Designing a nanobody against a DUF971 family protein

The target is a DUF971 family protein from Betaproteobacteria: MTPQQLDLHPAGLTLAWPDGTATLNAARLRAACRCADCRAASLRGQPLPIPDQLQLAHATPLGHYALQLHFSDGHERGIYPWSYLHELALPLLTANPVD

The starting nanobody, numbered sequentially rather than by an antibody scheme: QLQLVETGGGLVKPGGSLRLSCVVSGFNLSDYYMAWVRQAPGKELEWVSTIMGSINLLYYEDSVRGRFTISTDNAKNTLYLQMSSLKPEDTAVYYCARDTPRDGRPSRDYGPWGQGTQVTVSS

A model of the two together, with the target as the first chain:
């Protein structure tokens, strides 16, 4: 599901859909990375080394279907399709303001 | 032939609201990173906000986050800045500009620019 709006800030990413709005903080996004290195660490049972003060530094749009997220620790291999971002956001959604 | 024209500035009391507009001609603003940049009297240029209109990806400077909203109307080729909870430190000339990306990201390498619109926040 394509978000209606994306707000990138150092603490994380705020996304709006018709079914609600959520903020995914930088640490949550970093922990959810599905790049090859992060998948390999998960398969070995190794926790990801996520800094306490991790920030979301940049986002690069990949066509019209995903974001590549760059974190303050230098990790930038993670690709987040819109459907994956929505899946991560589901437990956090709050109702959008009415007109 | 590229033109950016800002309007909507004015005098407003602290806590008030204004909406700035930037009408763009000569290119399709939704294809580019577009920014608002301001200059207070005696200060250097300060970045305020950026939008990538094609996916509605927004960036805000920390001091304006939660108070200002950047948006576009792609059918009118117009960029907006809705300002609320205005403070005296928001007093500046506000410019719209196109941002040249580096590595797919805003780089703050601006051009073309508008001529600016004055916003004054005073009691």
């Amino acid at each position: 599901m394509t978000p209606q709006q994306l707000d990138l800030h150092p603490a994380g990413l705020t996304l709006a859909w018709p079914d609600g709005t959520a903020t995914l903080n930088a640490a949550r996004l970093r922990a959810a990375c599905r790049c090859a290195d992060c998948r390999a660490a998960s398969l070995r049972g190794q926790p990801l080394p996520i800094p306490d003060q991790l920030q979301l530094a940049h986002a690069t749009p990949l066509g019209h279907y995903a974001l590549q997220l760059h974190f303050s620790d230098g990790h930038e291999r993670g690709i987040y399709p819109w459907s994956y971002l929505h899946e991560l956001a589901l437990p956090l959604l709050t109702a959008n303001p009415v007109d | 032939q590229l033109q950016l024209v800002e309007t909507g500035g004015g005098l407003v009391k602290p806590g008030g609201s204004l909406r700035l507009s930037c009408v763009v001609s000569g290119f399709n603003l939704s294809d580019y990173y577009m920014a608002w940049v301001r200059q207070a009297p005696g200060k250097e240029l300060e970045w305020v906000s950026t939008i990538m209109g094609s996916i509605n990806l927004l960036y805000y400077e920390d001091s304006v986050r939660g108070r200002f909203t950047i948006s576009t109307d792609n059918a009118k080729n117009t960029l907006y800045l809705q300002m609320s909870s205005l403070k005296p430190e928001d007093t500046a000339v506000y410019y719209c500009a196109r941002d040249t990306p580096r590595d797919g990201r805003p780089s703050r390498d601006y051009g073309p620019w508008g001529q600016g619109t004055q916003v004054t926040v005073s009691s």

All structures and outcomes described here are computed predictions, and none comes from an experiment.

What happens with G53A, a swap that adds a methyl group in the binder's CDR2 loop?

Result: The variant ranks lower than the starting design. Gly53 has no steady contact with the target, yet with alanine there the binder cannot be placed with confidence. Glycine allows backbone shapes that other residues resist, so the loop may need that freedom.

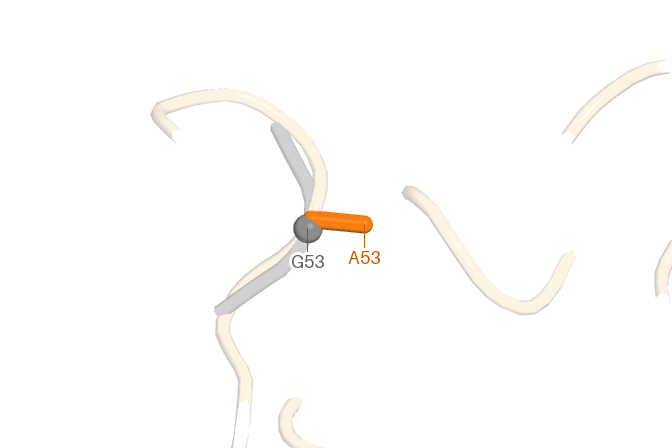
G53A, with the old side chain gray and the new one orange; target residues, blue in other close-ups, are too distant to be drawn. The close-ups each come from a single predicted structure, whose polar contacts are dashed; only those that persist from model to model count as bonds in the text.

How does the binder respond to G104Q in CDR3?

Result: This is a large predicted gain, and the variant becomes the best design so far. Gly104 grazes the target's Thr60 and Pro61, and Gln104 only grazes Thr60, so the cause probably lies elsewhere. The binder's Tyr33 gains a hydrogen bond to the backbone of target Ala59, while its Met52 and Ile55 now rest against target Pro61 and Leu6, respectively. Its Arg105 gives up a hydrogen bond to target His70. Replacing a flexible glycine may favor a CDR3 shape that seats the other loops better.

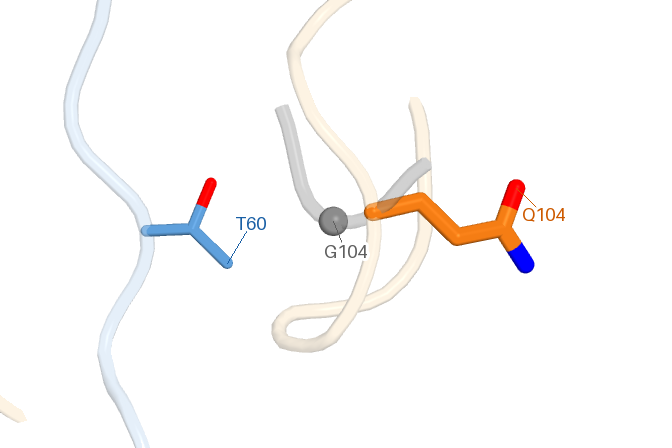
G104Q beside the target's Thr60.

What comes of pairing N56S in CDR2 with R105F in CDR3?

Result: The pair ranks far lower than the best design so far. Ser56 keeps the backbone hydrogen bond with target Leu6, but lacks the asparagine's bond to the target's Gln4 backbone and its contact with Gln5. Phe105 lies against target His58 and His70, but cannot make the arginine's salt bridge to Glu76. The binder's Arg102 also leaves target Pro61. Each swap removes a polar interaction, and either could be responsible.

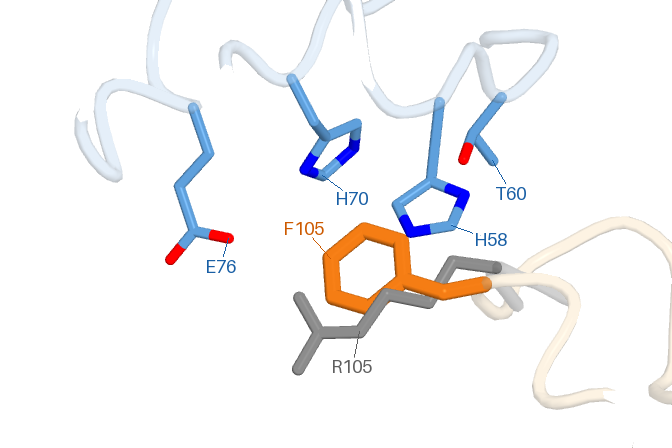
R105F with the target's His58, Thr60, His70 and Glu76.

What does I55V do by shortening a CDR2 side chain by one carbon?

Result: It is expected to reduce affinity. Valine touches the same nonpolar target residues as isoleucine: Leu6, Pro61 and Trp82. Elsewhere, binder Arg105 regains its hydrogen bond to target His70, and binder Arg102 loses target Pro61. The contacts offer no clear explanation, though valine may fill the space less snugly.

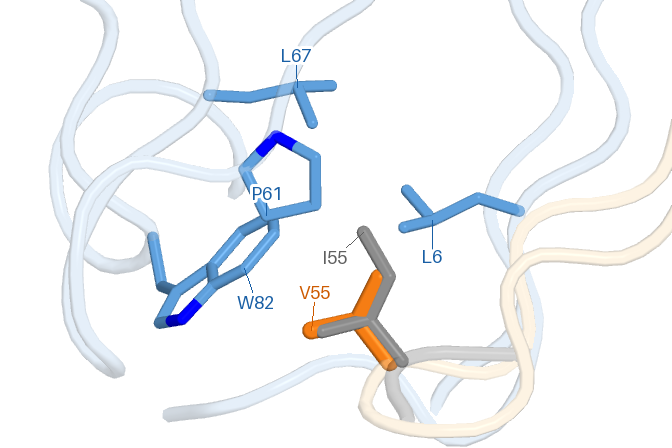
I55V among the target's Leu6, Pro61, Leu67 and Trp82.

How do two lysines fare, L58K in CDR2 and R102K in CDR3?

Result: Together they give a predicted loss. Lys58 preserves the leucine's backbone hydrogen bonds with target Leu6 and Leu8 and its packing against Gln5, and adds a hydrogen bond to Gln5. Lys102 merely brushes target Thr60 and Pro61, whereas arginine lies against Pro61. That thinner contact may outweigh the new bond, but this round cannot separate the swaps.

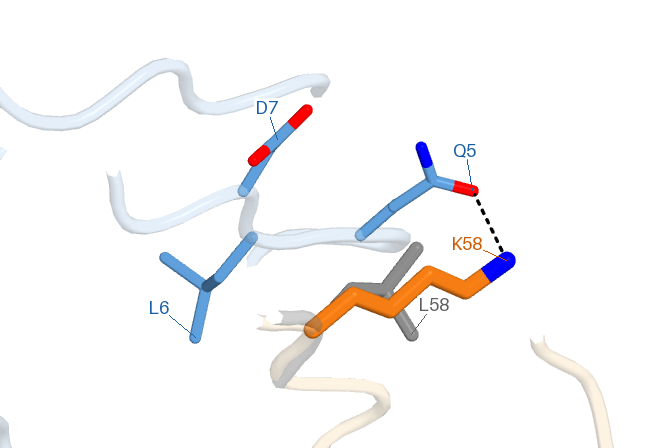
L58K next to the target's Gln5, Leu6 and Asp7.

What if I55E in CDR2 comes with D103T in CDR3?

Result: The design ranks far lower, and no reliable binding pose emerges. Beforehand, Ile55 nestles against the target's Leu6, Pro61 and Trp82, while Asp103 hardly reaches target Thr60. Burying a charge among nonpolar groups is costly, which makes Glu55 the likelier cause, although Thr103 may contribute.

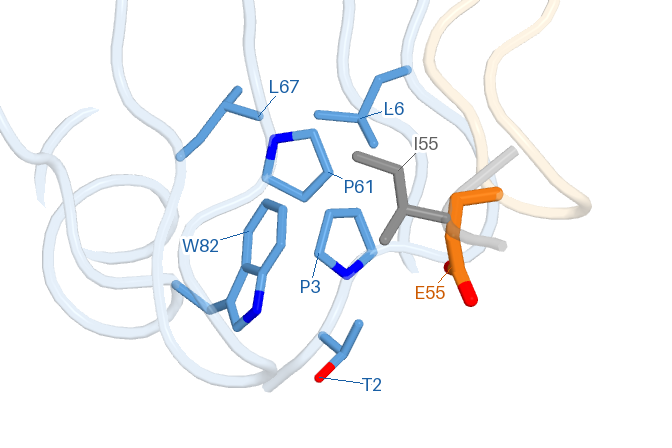
I55E laid onto the earlier design's pose, near target Leu6, Pro61, Leu67 and Trp82.

What follows from changing two CDR2 neighbors with L57A and L58F?

Result: A large predicted loss follows, with no dependable model of the complex. Leu57 normally contacts the target's Leu6 and Ala59, and alanine is probably too short to do the same. Leu58 lies against target Gln5 and pairs its backbone with the target strand at Leu6 and Leu8. A bulky ring might disturb that fit, so both swaps are suspects.

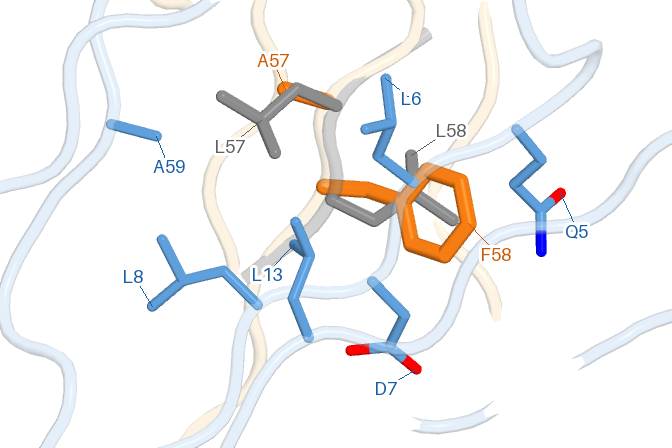
L57A and L58F superimposed on the earlier pose, with target residues including Gln5, Leu6, Leu8 and Ala59.

Where does the design land with L58Y in CDR2 and R105E in CDR3?

Result: It ranks far below the best design so far, and its placement on the target is uncertain. Arg105 forms a salt bridge with target Glu76, so a glutamate there would plausibly turn attraction into repulsion. Tyrosine also replaces the leucine beside target Gln5, and its share of the effect is unknown.

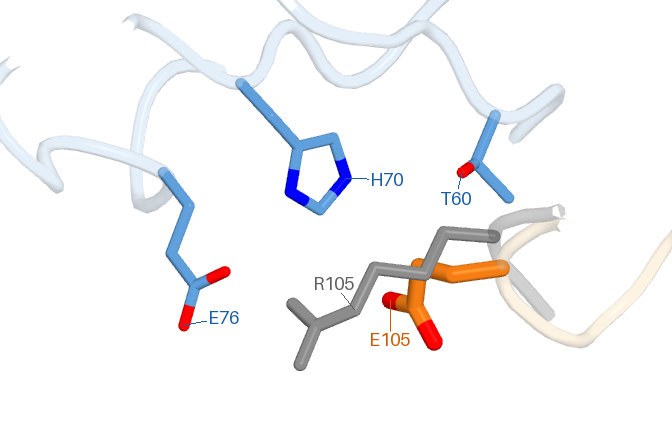
R105E laid onto the earlier pose, with the target's Thr60, His70 and Glu76.

What is the effect of N56Y alone in CDR2?

Result: This swap is expected to reduce affinity sharply, and it yields no trustworthy pose. The small amide of Asn56 bonds to the target's Gln4 backbone and sits against Gln5, while its own backbone pairs with target Leu6. Tyrosine probably cannot reproduce that close geometry.

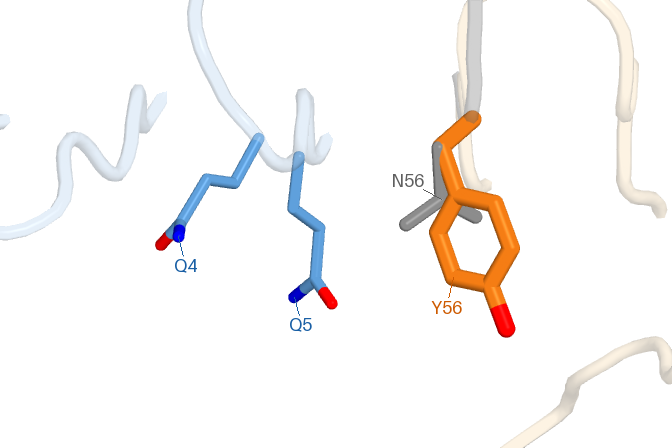
N56Y beside the target's Gln4 and Gln5.

Turning to CDR1, what does Y33E bring?

Result: It brings a large predicted loss, and the binder has no convincing position on the target. Tyr33 makes a hydrogen bond to the backbone of target Ala59. Glutamate is shorter and, when charged, cannot donate a hydrogen bond as the tyrosine hydroxyl can, which may explain the drop.

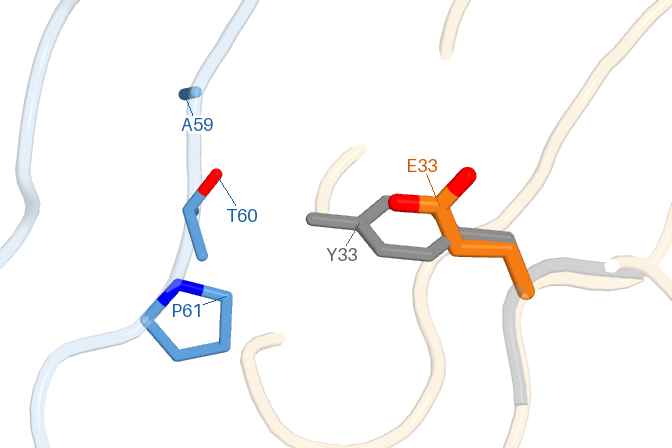
Y33E superimposed on the earlier pose, near target Ala59, Thr60 and Pro61.

How do N28T in CDR1 and M52L in CDR2 work together?

Result: They are expected to enhance affinity, and both join G104Q in the best design so far. Neither asparagine nor threonine at binder position 28 holds a steady target contact, and Leu52 rests on target Pro61 just as methionine does. The branched, less flexible leucine may fit the proline ring better, but the contacts do not show why the pair helps or which swap matters.

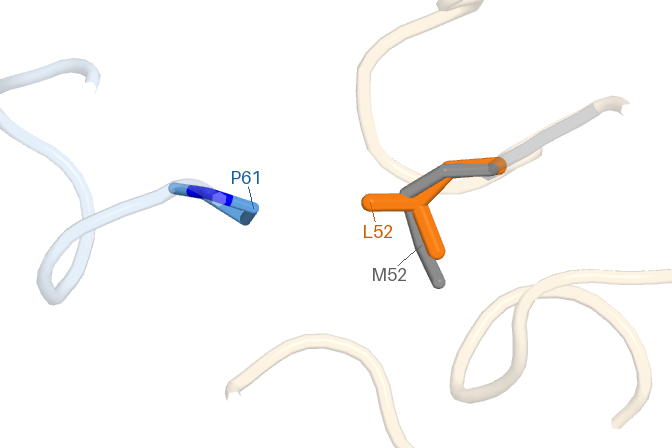
M52L next to the target's Pro61.

On this new background, what do L58T in CDR2 and R102L in CDR3 do?

Result: The variant ranks far lower. Thr58 keeps the backbone pairing and trades packing against target Gln5 for hydrogen bonds to Gln5 and the Leu6 backbone. Binder Asn56 also gains bonds to target Gln5, and binder Tyr60 meets target Asp7. However, Leu102 lacks the arginine's contact with target Pro61, and binder Tyr33 loses its bond to target Ala59. Extra bonds along the strand apparently fail to make up for what is lost.

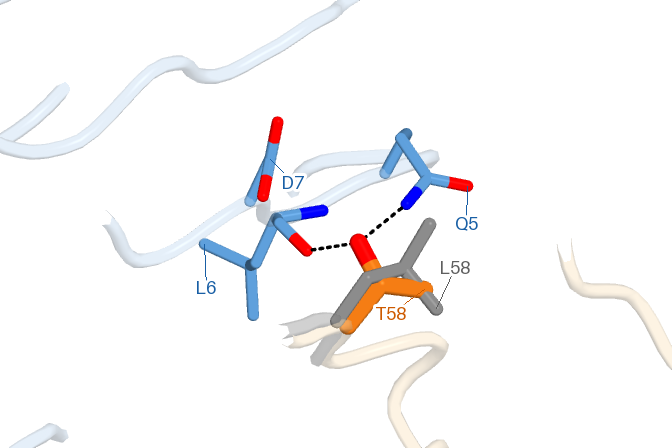
L58T alongside the target's Gln5, Leu6 and Asp7.

What happens when L52Y in CDR2 accompanies R102D in CDR3?

Result: Predicted affinity falls steeply, and the complex cannot be modelled with confidence. Leu52 and Arg102 both lean on target Pro61. Tyrosine may crowd that spot, while aspartate shortens the side chain and reverses its charge, so either could undo the fit.

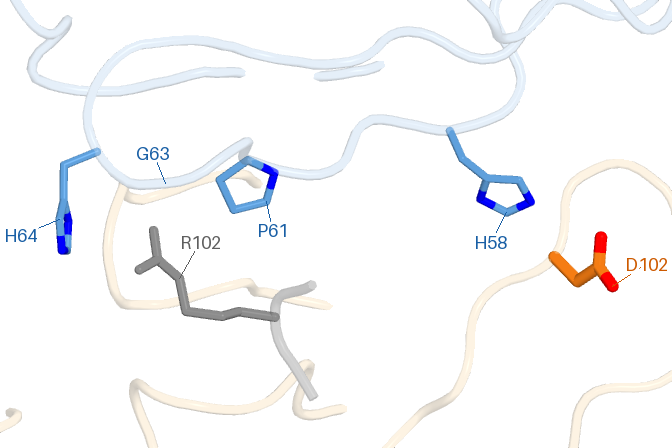
R102D laid onto the earlier pose, with target His58, Pro61, Gly63 and His64.

How does CDR2 respond to the single swap L57K?

Result: The outcome is a large predicted loss, without a reliable pose. Leu57 sits against the target's nonpolar Leu6 and Ala59, where lysine would probably have to shed water from its charged tip with little in return. The earlier round containing L57A is also consistent with a need for nonpolar bulk here.

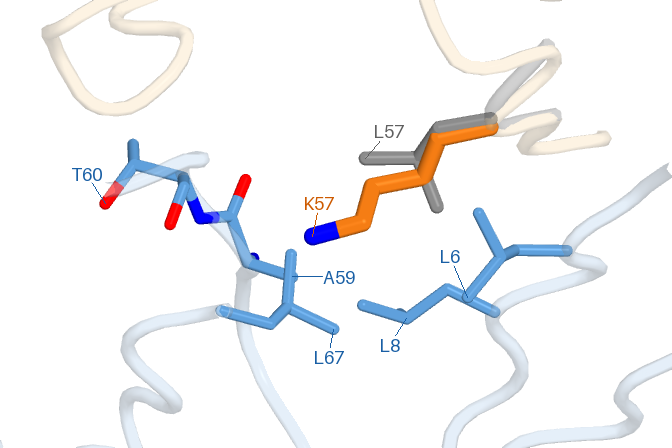
L57K superimposed on the earlier pose, among target Leu6, Leu8, Ala59, Thr60 and Leu67.

What does I55V in CDR2 do when combined with Q104P in CDR3?

Result: The combination ranks far lower and leaves the binding arrangement unresolved. In the best design so far, Ile55 contacts target Leu6 and Pro61, and Gln104 just skims target Thr60. Valine alone costs less on the earlier background, which suggests that proline adds to the damage, perhaps by forcing an unsuitable bend in CDR3.

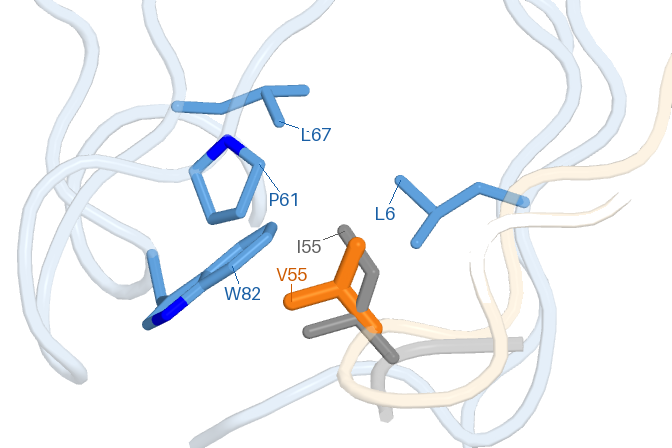
I55V laid onto the earlier pose, near target Leu6, Pro61, Leu67 and Trp82.

What about L58I in CDR2 together with R102E in CDR3?

Result: These swaps are expected to reduce affinity greatly, and no credible pose is found. Isoleucine branches closer to the backbone than leucine, which could alter the fit against target Gln5. Glutamate replaces the arginine that rests on target Pro61. Neither position is ever changed alone, so their effects remain entangled.

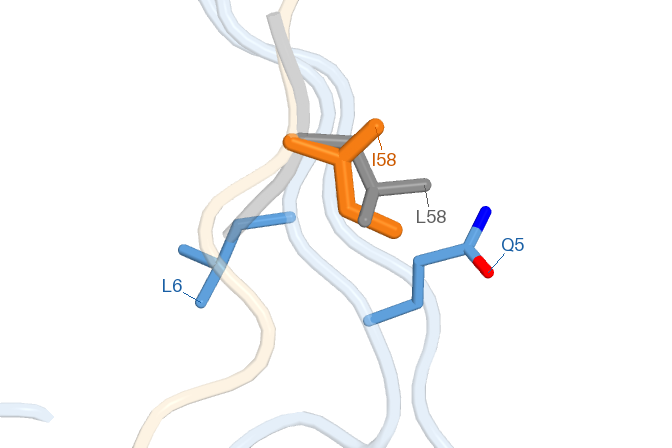
L58I superimposed on the earlier pose, beside target Gln5 and Leu6.

How does I55V fare by itself, now that the binder carries Thr28 and Leu52?

Result: It again ranks lower. Val55 keeps the contact with target Pro61 but no longer reaches Leu6, suggesting that isoleucine's extra carbon helps span the two. The drop is smaller than with Q104P included, which supports a separate cost for the proline.

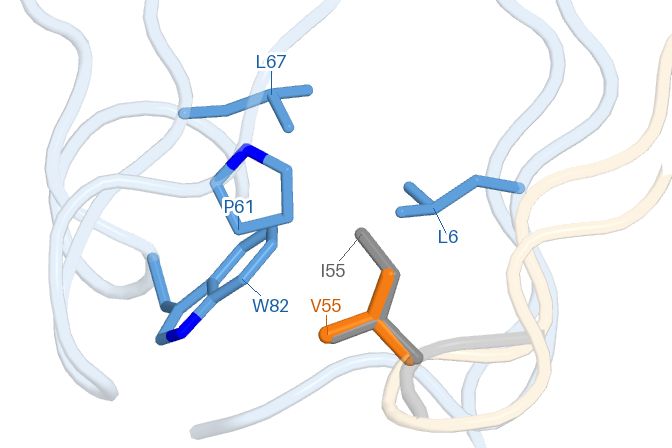
I55V with the target's Leu6, Pro61, Leu67 and Trp82.

What happens if Q104G returns glycine to CDR3?

Result: The reversal is a large predicted loss. Locally little changes, as glycine grazes target Thr60 and Pro61 where glutamine grazes Thr60. Yet binder Tyr33 loses its bond to target Ala59, binder Ile55 leaves target Leu6, and binder Leu57 leaves target Ala59. The binder's Tyr60 picks up target Asp7 and its Arg105 bonds to target His70, evidently without compensating. This largely mirrors G104Q and strengthens the inference that the position acts indirectly.

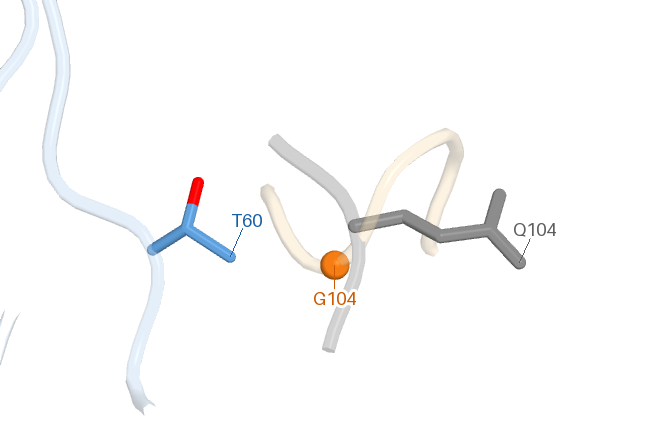
Q104G near the target's Thr60.

The best design overall carries N28T, M52L and G104Q. It ranks far higher than the start, and its interface is predicted with moderate confidence.

Its sequence is: QLQLVETGGGLVKPGGSLRLSCVVSGFTLSDYYMAWVRQAPGKELEWVSTILGSINLLYYEDSVRGRFTISTDNAKNTLYLQMSSLKPEDTAVYYCARDTPRDQRPSRDYGPWGQGTQVTVSS

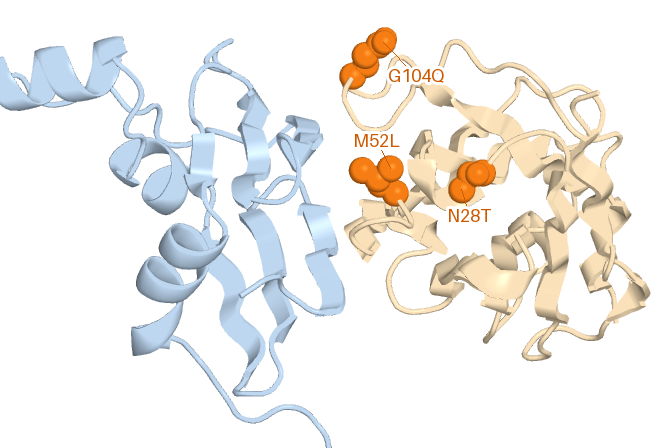
The whole final complex, with the target pale blue, the binder pale orange and the side chains that differ from the start as orange spheres.

Against this target, the predictions favor a CDR2 that pairs its backbone with the target strand at Leu6 and Leu8, through binder positions 56 and 58. Asparagine suits position 56, where it also bonds to the target's Gln4 backbone. Leucine remains the choice at 58, although its alternatives appear only in paired swaps. Nonpolar side chains at binder Leu52, Ile55 and Leu57 cover the target's Leu6, Ala59 and Pro61.

Around that core, the predictions favor tyrosine at binder position 33 to reach the target's Ala59 backbone, and glutamine over glycine at binder position 104. Paired swaps also point to keeping binder Arg102 against target Pro61 and binder Arg105 opposite target Glu76. Other modelled contacts go untested: binder Tyr59 with target Leu8, His58 and Ala59, binder Pro106 with target His58, and the salt bridge from framework Arg65 to target Asp7. The changes to avoid are charges or shorter side chains in the nonpolar patch, an aromatic ring at binder position 56, alanine at 53, glutamate at 33, and probably acidic residues at 102 or 105 and proline at 104.